# Designing a minibinder against the toxin RelE

The target is the addiction module toxin RelE from Candidatus Diapherotrites archaeon CG08_land_8_20_14_0_20_30_16.

Target sequence: MSTYNVILADRAREELKKTPSNLQLLFLKHIKKLEDHVPGKHLGHSKYFIEKVTDSTRIACELENDTIKVIHCFKTHKEYEDWYRSL

Starting binder: NEEEDHKEISFTAVSKVLDKVAEEMNEKFSGYSKELREEITERALDKARMRALDMQDKGVPRRIIKKRLRKMAIETFYEARDEILKERNQ

All structures and binding outcomes here are computed predictions, not experimental measurements.

## Trial 1: aspartate 19 to glutamate, leucine 53 to serine, aspartate 57 to tryptophan

Binder Asp19 forms a salt bridge with target Lys32, Leu53 rests against target Leu8 and Arg13, and Asp57 pairs with target Arg13 and Lys17. Should we expect a downgrade from the parent sequence, the best design so far?

Prediction: Yes, a large downgrade, with no reliable pose. Lost packing and charge pairing may both contribute. The parent sequence stays.

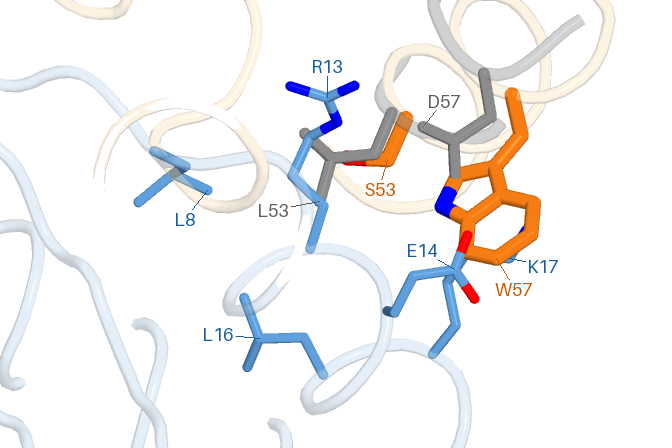
Tryptophan 57 and serine 53, overlaid on the parent's pose near target Leu8, Arg13 and Lys17, with old side chains gray, new ones orange and target residues blue. Dashes in these pictures mark polar contacts in a single prediction; some don't hold up in repeat predictions, and the text doesn't count them.

## Trial 2: serine 10 to arginine, aspartate 19 to glutamate, aspartate 57 to glutamate

Binder Ser10 hydrogen-bonds to target Asn5, and both aspartates form salt bridges. Are these substitutions predicted to harm or help?

Prediction: Very harmful, apparently. No convincing complex emerges, although both acidic positions keep their charge, and no single substitution can be blamed.

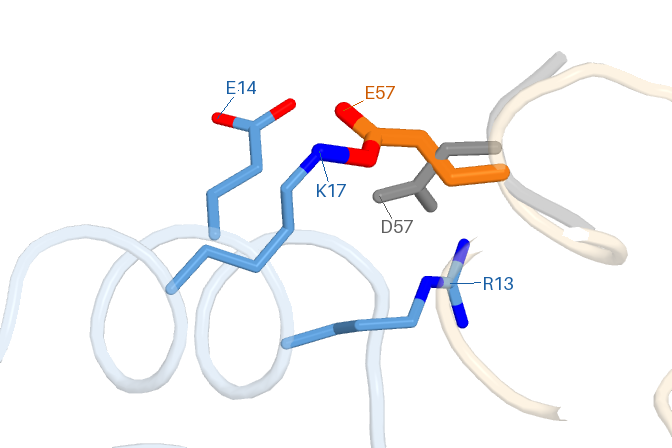
Aspartate 57 to glutamate, with target Arg13, Glu14 and Lys17.

## Trial 3: serine 10 to arginine, threonine 12 to isoleucine, serine 15 to alanine

The binder's Ser10 hydrogen-bonds to target Asn5, its Thr12 to target Val6 and Glu35, and its Ser15 to Glu35. Would you expect a looser hold?

Prediction: Yes, much looser, and the pose becomes uncertain. Removing these hydrogen-bonding hydroxyls together is a plausible cause.

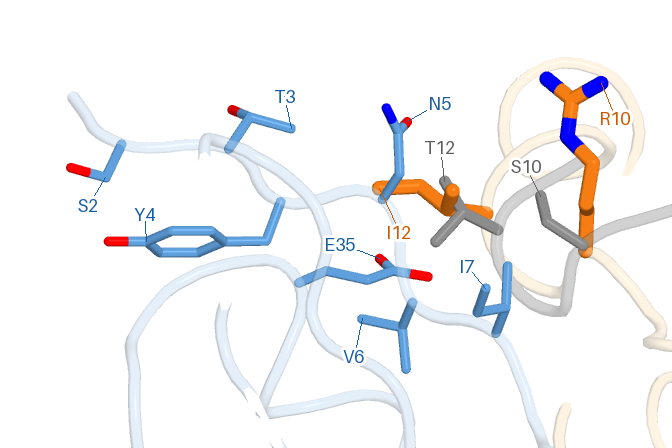
Threonine 12 to isoleucine and serine 10 to arginine, with target Asn5, Val6 and Glu35.

## Trial 4: glutamine 56 to arginine

Binder Gln56, in the third helix, only grazes target Arg13. Is any binding benefit expected?

Prediction: None. It is a severe liability here, leaving no dependable pose. Repulsion from Arg13 is conceivable, but so marginal a contact hardly explains the loss.

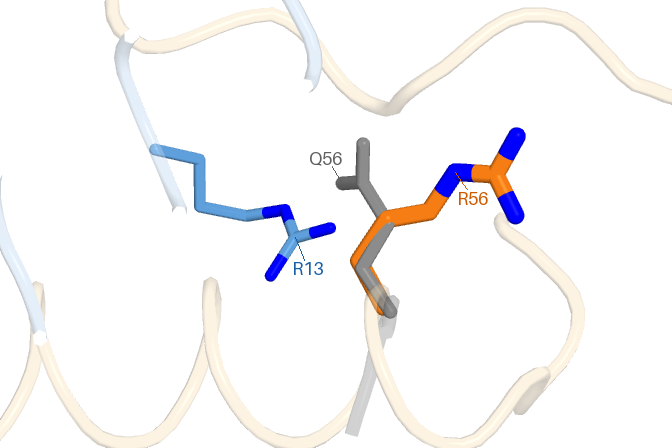
Glutamine 56 to arginine, with target Arg13.

## Trial 5: leucine 53 to phenylalanine

Binder Leu53 lies against target Leu8 and Arg13. Is the variant predicted to bind more strongly?

Prediction: Yes, it appears to. The ring meets the same residues and probably covers their nonpolar surfaces more fully. Phe53 enters the parent sequence.

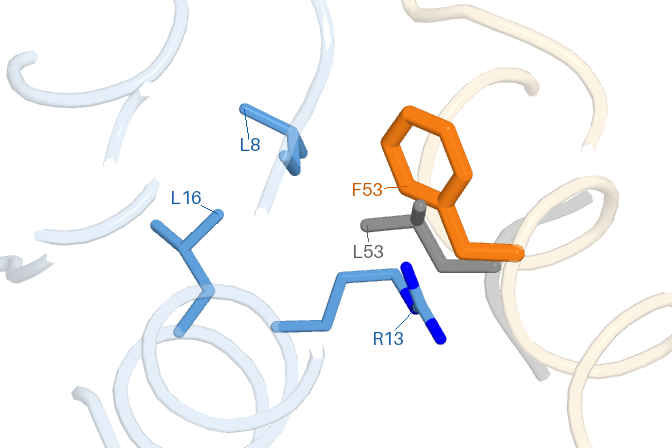
Leucine 53 to phenylalanine, with target Leu8, Arg13 and Leu16.

## Trial 6: glutamate 38 to lysine

Binder Glu38, in the third helix, has no persistent target contact. In which direction does this substitution push predicted binding?

Prediction: Nowhere; it stays about level. Lysine also finds no partner, which likely makes the charge reversal unimportant. Glu38 stays.

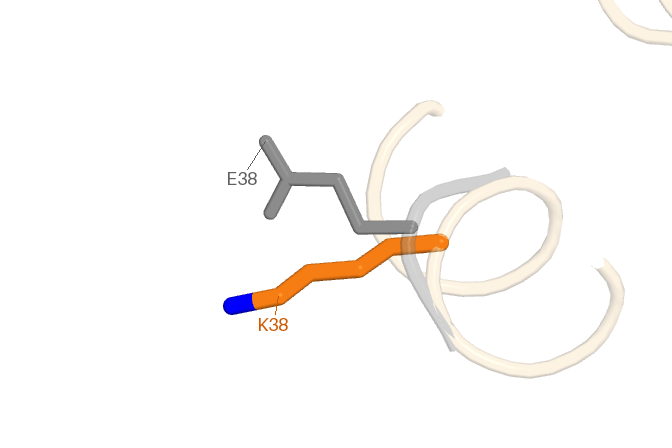
Glutamate 38 to lysine, with no target residue near enough to draw.

## Trial 7: aspartate 46 to methionine

Binder Asp46, in the third helix, touches target Leu28. Should we expect a downgrade?

Prediction: No, an upgrade. Methionine reaches target Ser21, Gln24, Leu25 and Leu28. Binder Phe53 gains contact with target Leu16 and Leu28, while binder Met50 loses Leu28. A longer, uncharged side chain probably suits this leucine-rich surface better than a carboxylate. Met46 is carried forward.

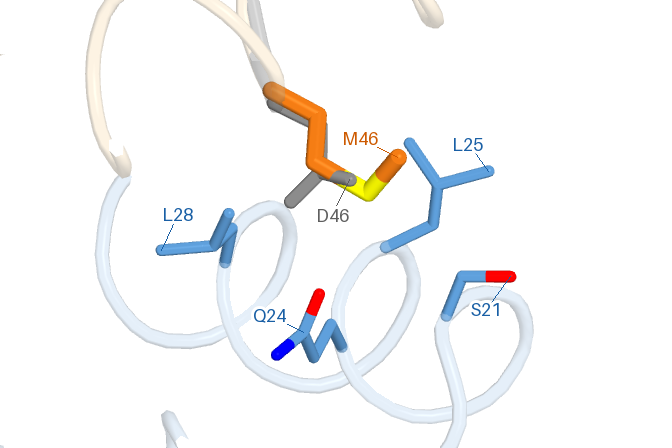
Aspartate 46 to methionine, with target Ser21, Gln24, Leu25 and Leu28.

## Trial 8: phenylalanine 11 to asparagine, threonine 12 to arginine, phenylalanine 53 to valine

Binder Phe11 nestles among target Val6, Leu8, Ile31, Lys32 and Glu35, Thr12 bonds to target Val6 and Glu35, and Phe53 covers the patch around target Leu8. Is the combination predicted to harm or help?

Prediction: Very harmful, apparently, with no credible pose. Losing both rings and the hydroxyl probably strips away too much of the interface.

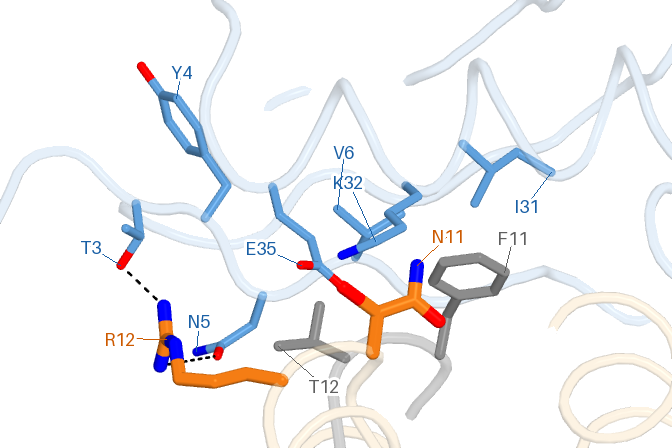
Phenylalanine 11 to asparagine and threonine 12 to arginine, with target Val6, Ile31, Lys32 and Glu35.

## Trial 9: methionine 46 to glutamine, arginine 49 to tyrosine, glutamine 56 to arginine

Binder Met46 spans target Ser21, Gln24, Leu25 and Leu28, Arg49 touches target Leu28, and Gln56 brushes target Arg13. Would you expect the hold to loosen?

Prediction: No, it tightens. Gln46 hydrogen-bonds to Ser21 and Gln24 while still touching both leucines. Tyr49 lies against Leu28, which binder Phe53 leaves. Arg56, damaging alone in trial 4, now pairs with target Asp10 despite sitting near Arg13. The credit cannot be divided from this trial, and all three join the parent sequence.

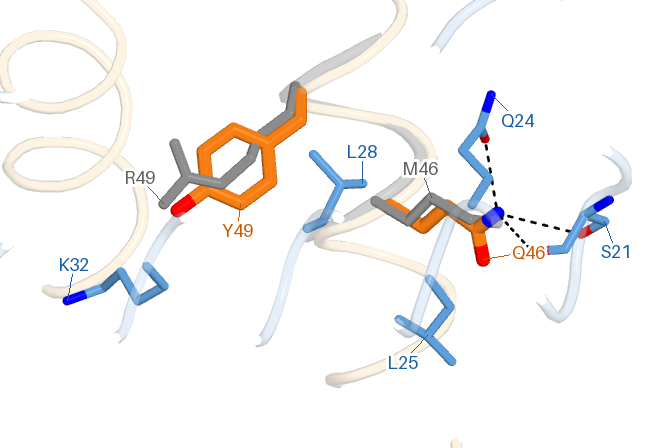
Methionine 46 to glutamine and arginine 49 to tyrosine, with target Ser21, Gln24, Leu25 and Leu28.

## Trial 10: glutamine 46 to aspartate

Binder Gln46 combines hydrogen bonds to target Ser21 and Gln24 with leucine packing. Is any benefit expected from aspartate?

Prediction: None; it is a liability. The hydrogen bonds vanish and aspartate only skims the patch, probably because it is too short. Gln46 stays.

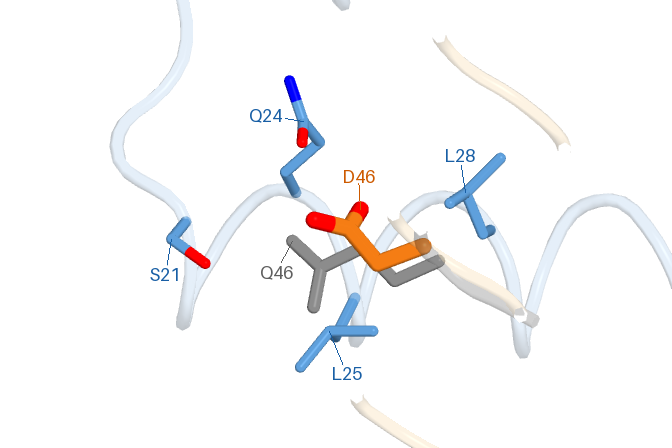
Glutamine 46 to aspartate, with target Ser21, Gln24, Leu25 and Leu28.

## Trial 11: arginine 56 to serine

Binder Arg56 sits between target Asp10 and Arg13. Is the variant predicted to bind more strongly?

Prediction: No, it appears comparable. Serine makes no lasting contact, so arginine's attraction and repulsion may roughly cancel. This suggests that positions 46 and 49, singly or together, drove the gain in trial 9. Arg56 remains.

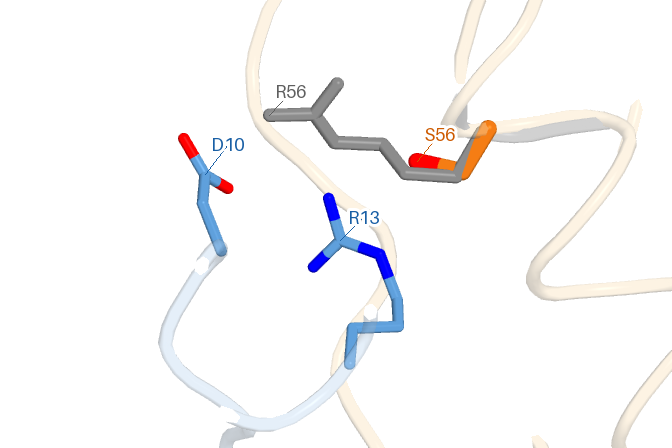
Arginine 56 to serine, with target Asp10 and Arg13.

## Trial 12: glutamate 8 to glycine

Binder Glu8, in a loop, pairs with target Arg13 but lies near the like-charged target Asp10. Which way does predicted binding move?

Prediction: It stays put. Glycine gives up both interactions, which perhaps offset each other. Glu8 is retained.

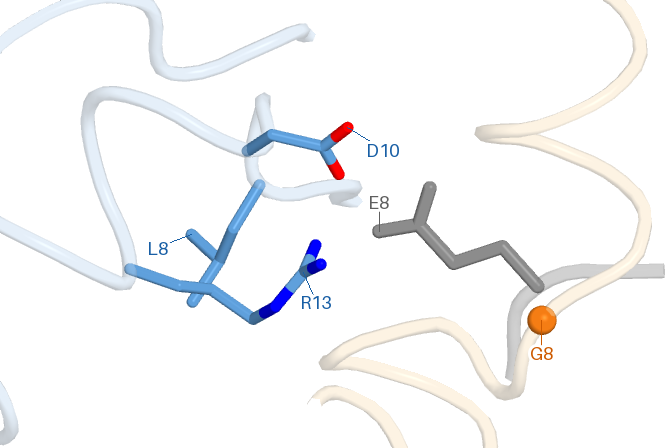
Glutamate 8 to glycine, with target Leu8, Asp10 and Arg13.

## Trial 13: threonine 12 to methionine

Binder Thr12, in the second helix, touches target Asn5 and hydrogen-bonds to target Glu35 and the Val6 backbone. Should we expect a downgrade?

Prediction: Yes, a downgrade. The bond between backbones and the Asn5 packing survive, but the side-chain hydrogen bonds disappear, as does binder Ser10's bond to Asn5. The hydroxyl seems to matter, and Thr12 stays.

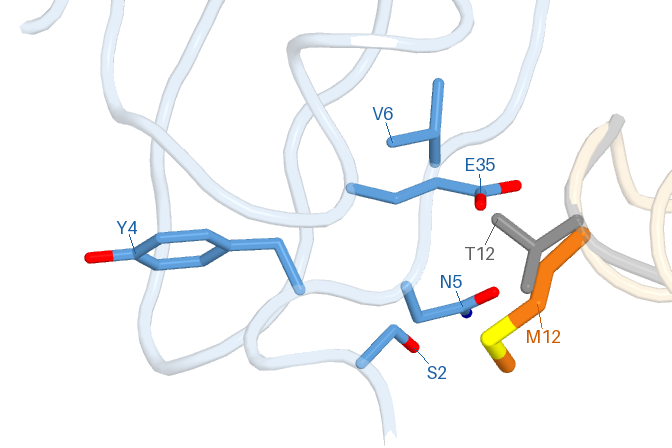
Threonine 12 to methionine, with target Asn5, Val6 and Glu35.

## Trial 14: threonine 12 to asparagine, serine 15 to lysine, methionine 50 to leucine

Binder Thr12 and Ser15 both bond to target Glu35, Ser15 also touches target Lys32, and Met50 contacts target Leu16, Lys17 and Gln24. Is this set predicted to harm or help?

Prediction: Very harmful, apparently; no trustworthy pose remains. Disturbed bonds to Glu35, a new positive charge beside Lys32, or altered packing could each contribute.

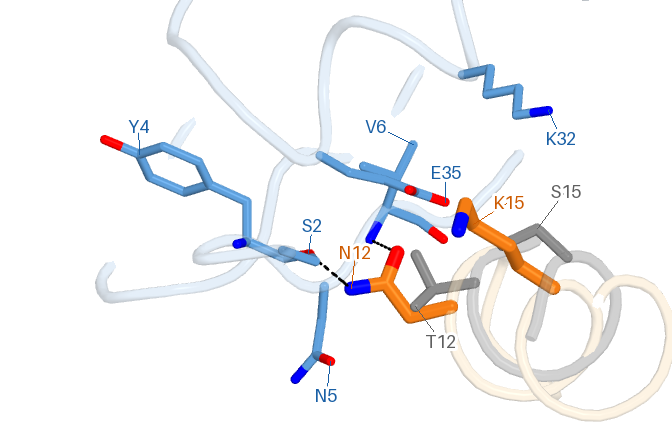
Threonine 12 to asparagine and serine 15 to lysine, with target Val6, Lys32 and Glu35.

## Trial 15: glutamine 46 to tyrosine

Binder Gln46 bonds to target Ser21 and Gln24 and lies over target Leu25 and Leu28. Would you expect tyrosine to loosen the hold?

Prediction: Yes, it loosens. Tyrosine still bonds to Gln24 but loses the Ser21 hydrogen bonds and the Leu28 contact, and binder Met50 loses target Leu16. A rigid ring probably fits less well than a slender, flexible chain. Gln46 is kept.

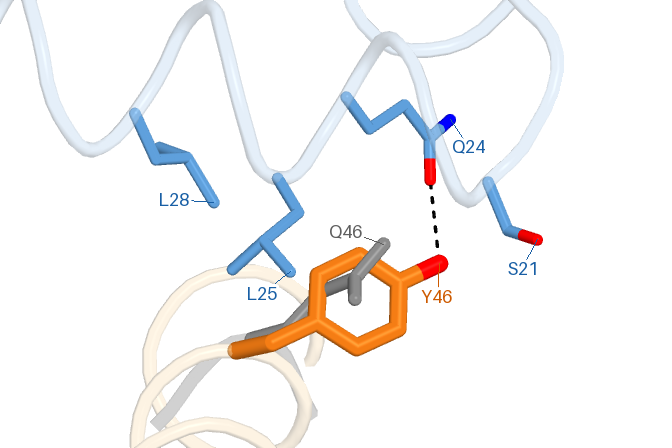
Glutamine 46 to tyrosine, with target Ser21, Gln24, Leu25 and Leu28.

## Trial 16: phenylalanine 11 to leucine

Binder Phe11 contacts target Val6, Leu8, Ile31, Lys32 and Glu35. Is any binding benefit expected?

Prediction: None; it is a liability. Leucine keeps the backbone bond to Val6 and the hydrophobic partners but misses Lys32 and Glu35, and binder Thr12 loses its bond to Glu35. The smaller side chain probably underfills the site, so Phe11 stays.

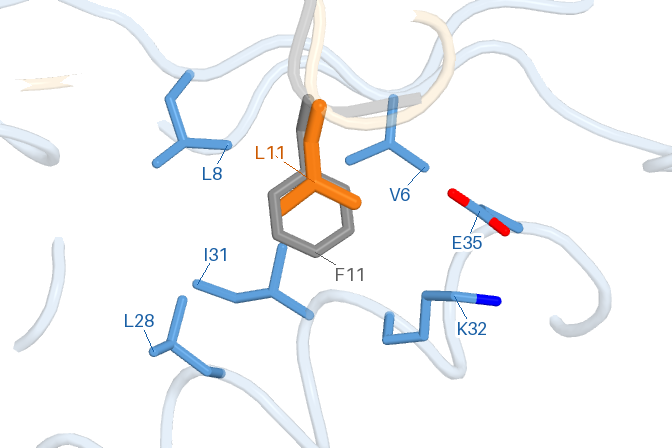
Phenylalanine 11 to leucine, with target Val6, Leu8, Ile31, Lys32 and Glu35.

## The final design

The best design comes from trial 9, carrying Gln46, Tyr49, Phe53 and Arg56. It is predicted to bind far better than the starting binder, with a confidently modelled interface.

Final binder: NEEEDHKEISFTAVSKVLDKVAEEMNEKFSGYSKELREEITERALQKAYMRAFDMRDKGVPRRIIKKRLRKMAIETFYEARDEILKERNQ

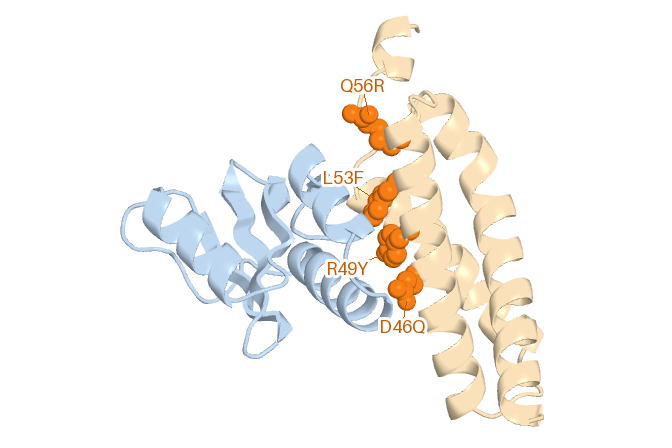
The final complex, with the target pale blue, the binder pale orange and changed side chains as orange spheres.

## What this target wants from a binder

The predictions favor phenylalanine over leucine at binder positions 11 and 53, both against hydrophobic surfaces that include target Leu8. At position 12 they favor threonine, whose hydroxyl links the target's Val6 backbone and Glu35. Position 46 prefers a long, flexible, uncharged side chain, with glutamine supplying both hydrogen bonds and leucine packing.

Binder Ser10, Ser15, Asp19, Tyr49, Met50 and Asp57 also contact the target, but none is tested alone. Positions 8 and 38 tolerate the substitutions tried, while the effect at 56 depends on the surrounding sequence. The predictions argue against shrinking either phenylalanine, removing the Thr12 hydroxyl, or placing aspartate or tyrosine at 46.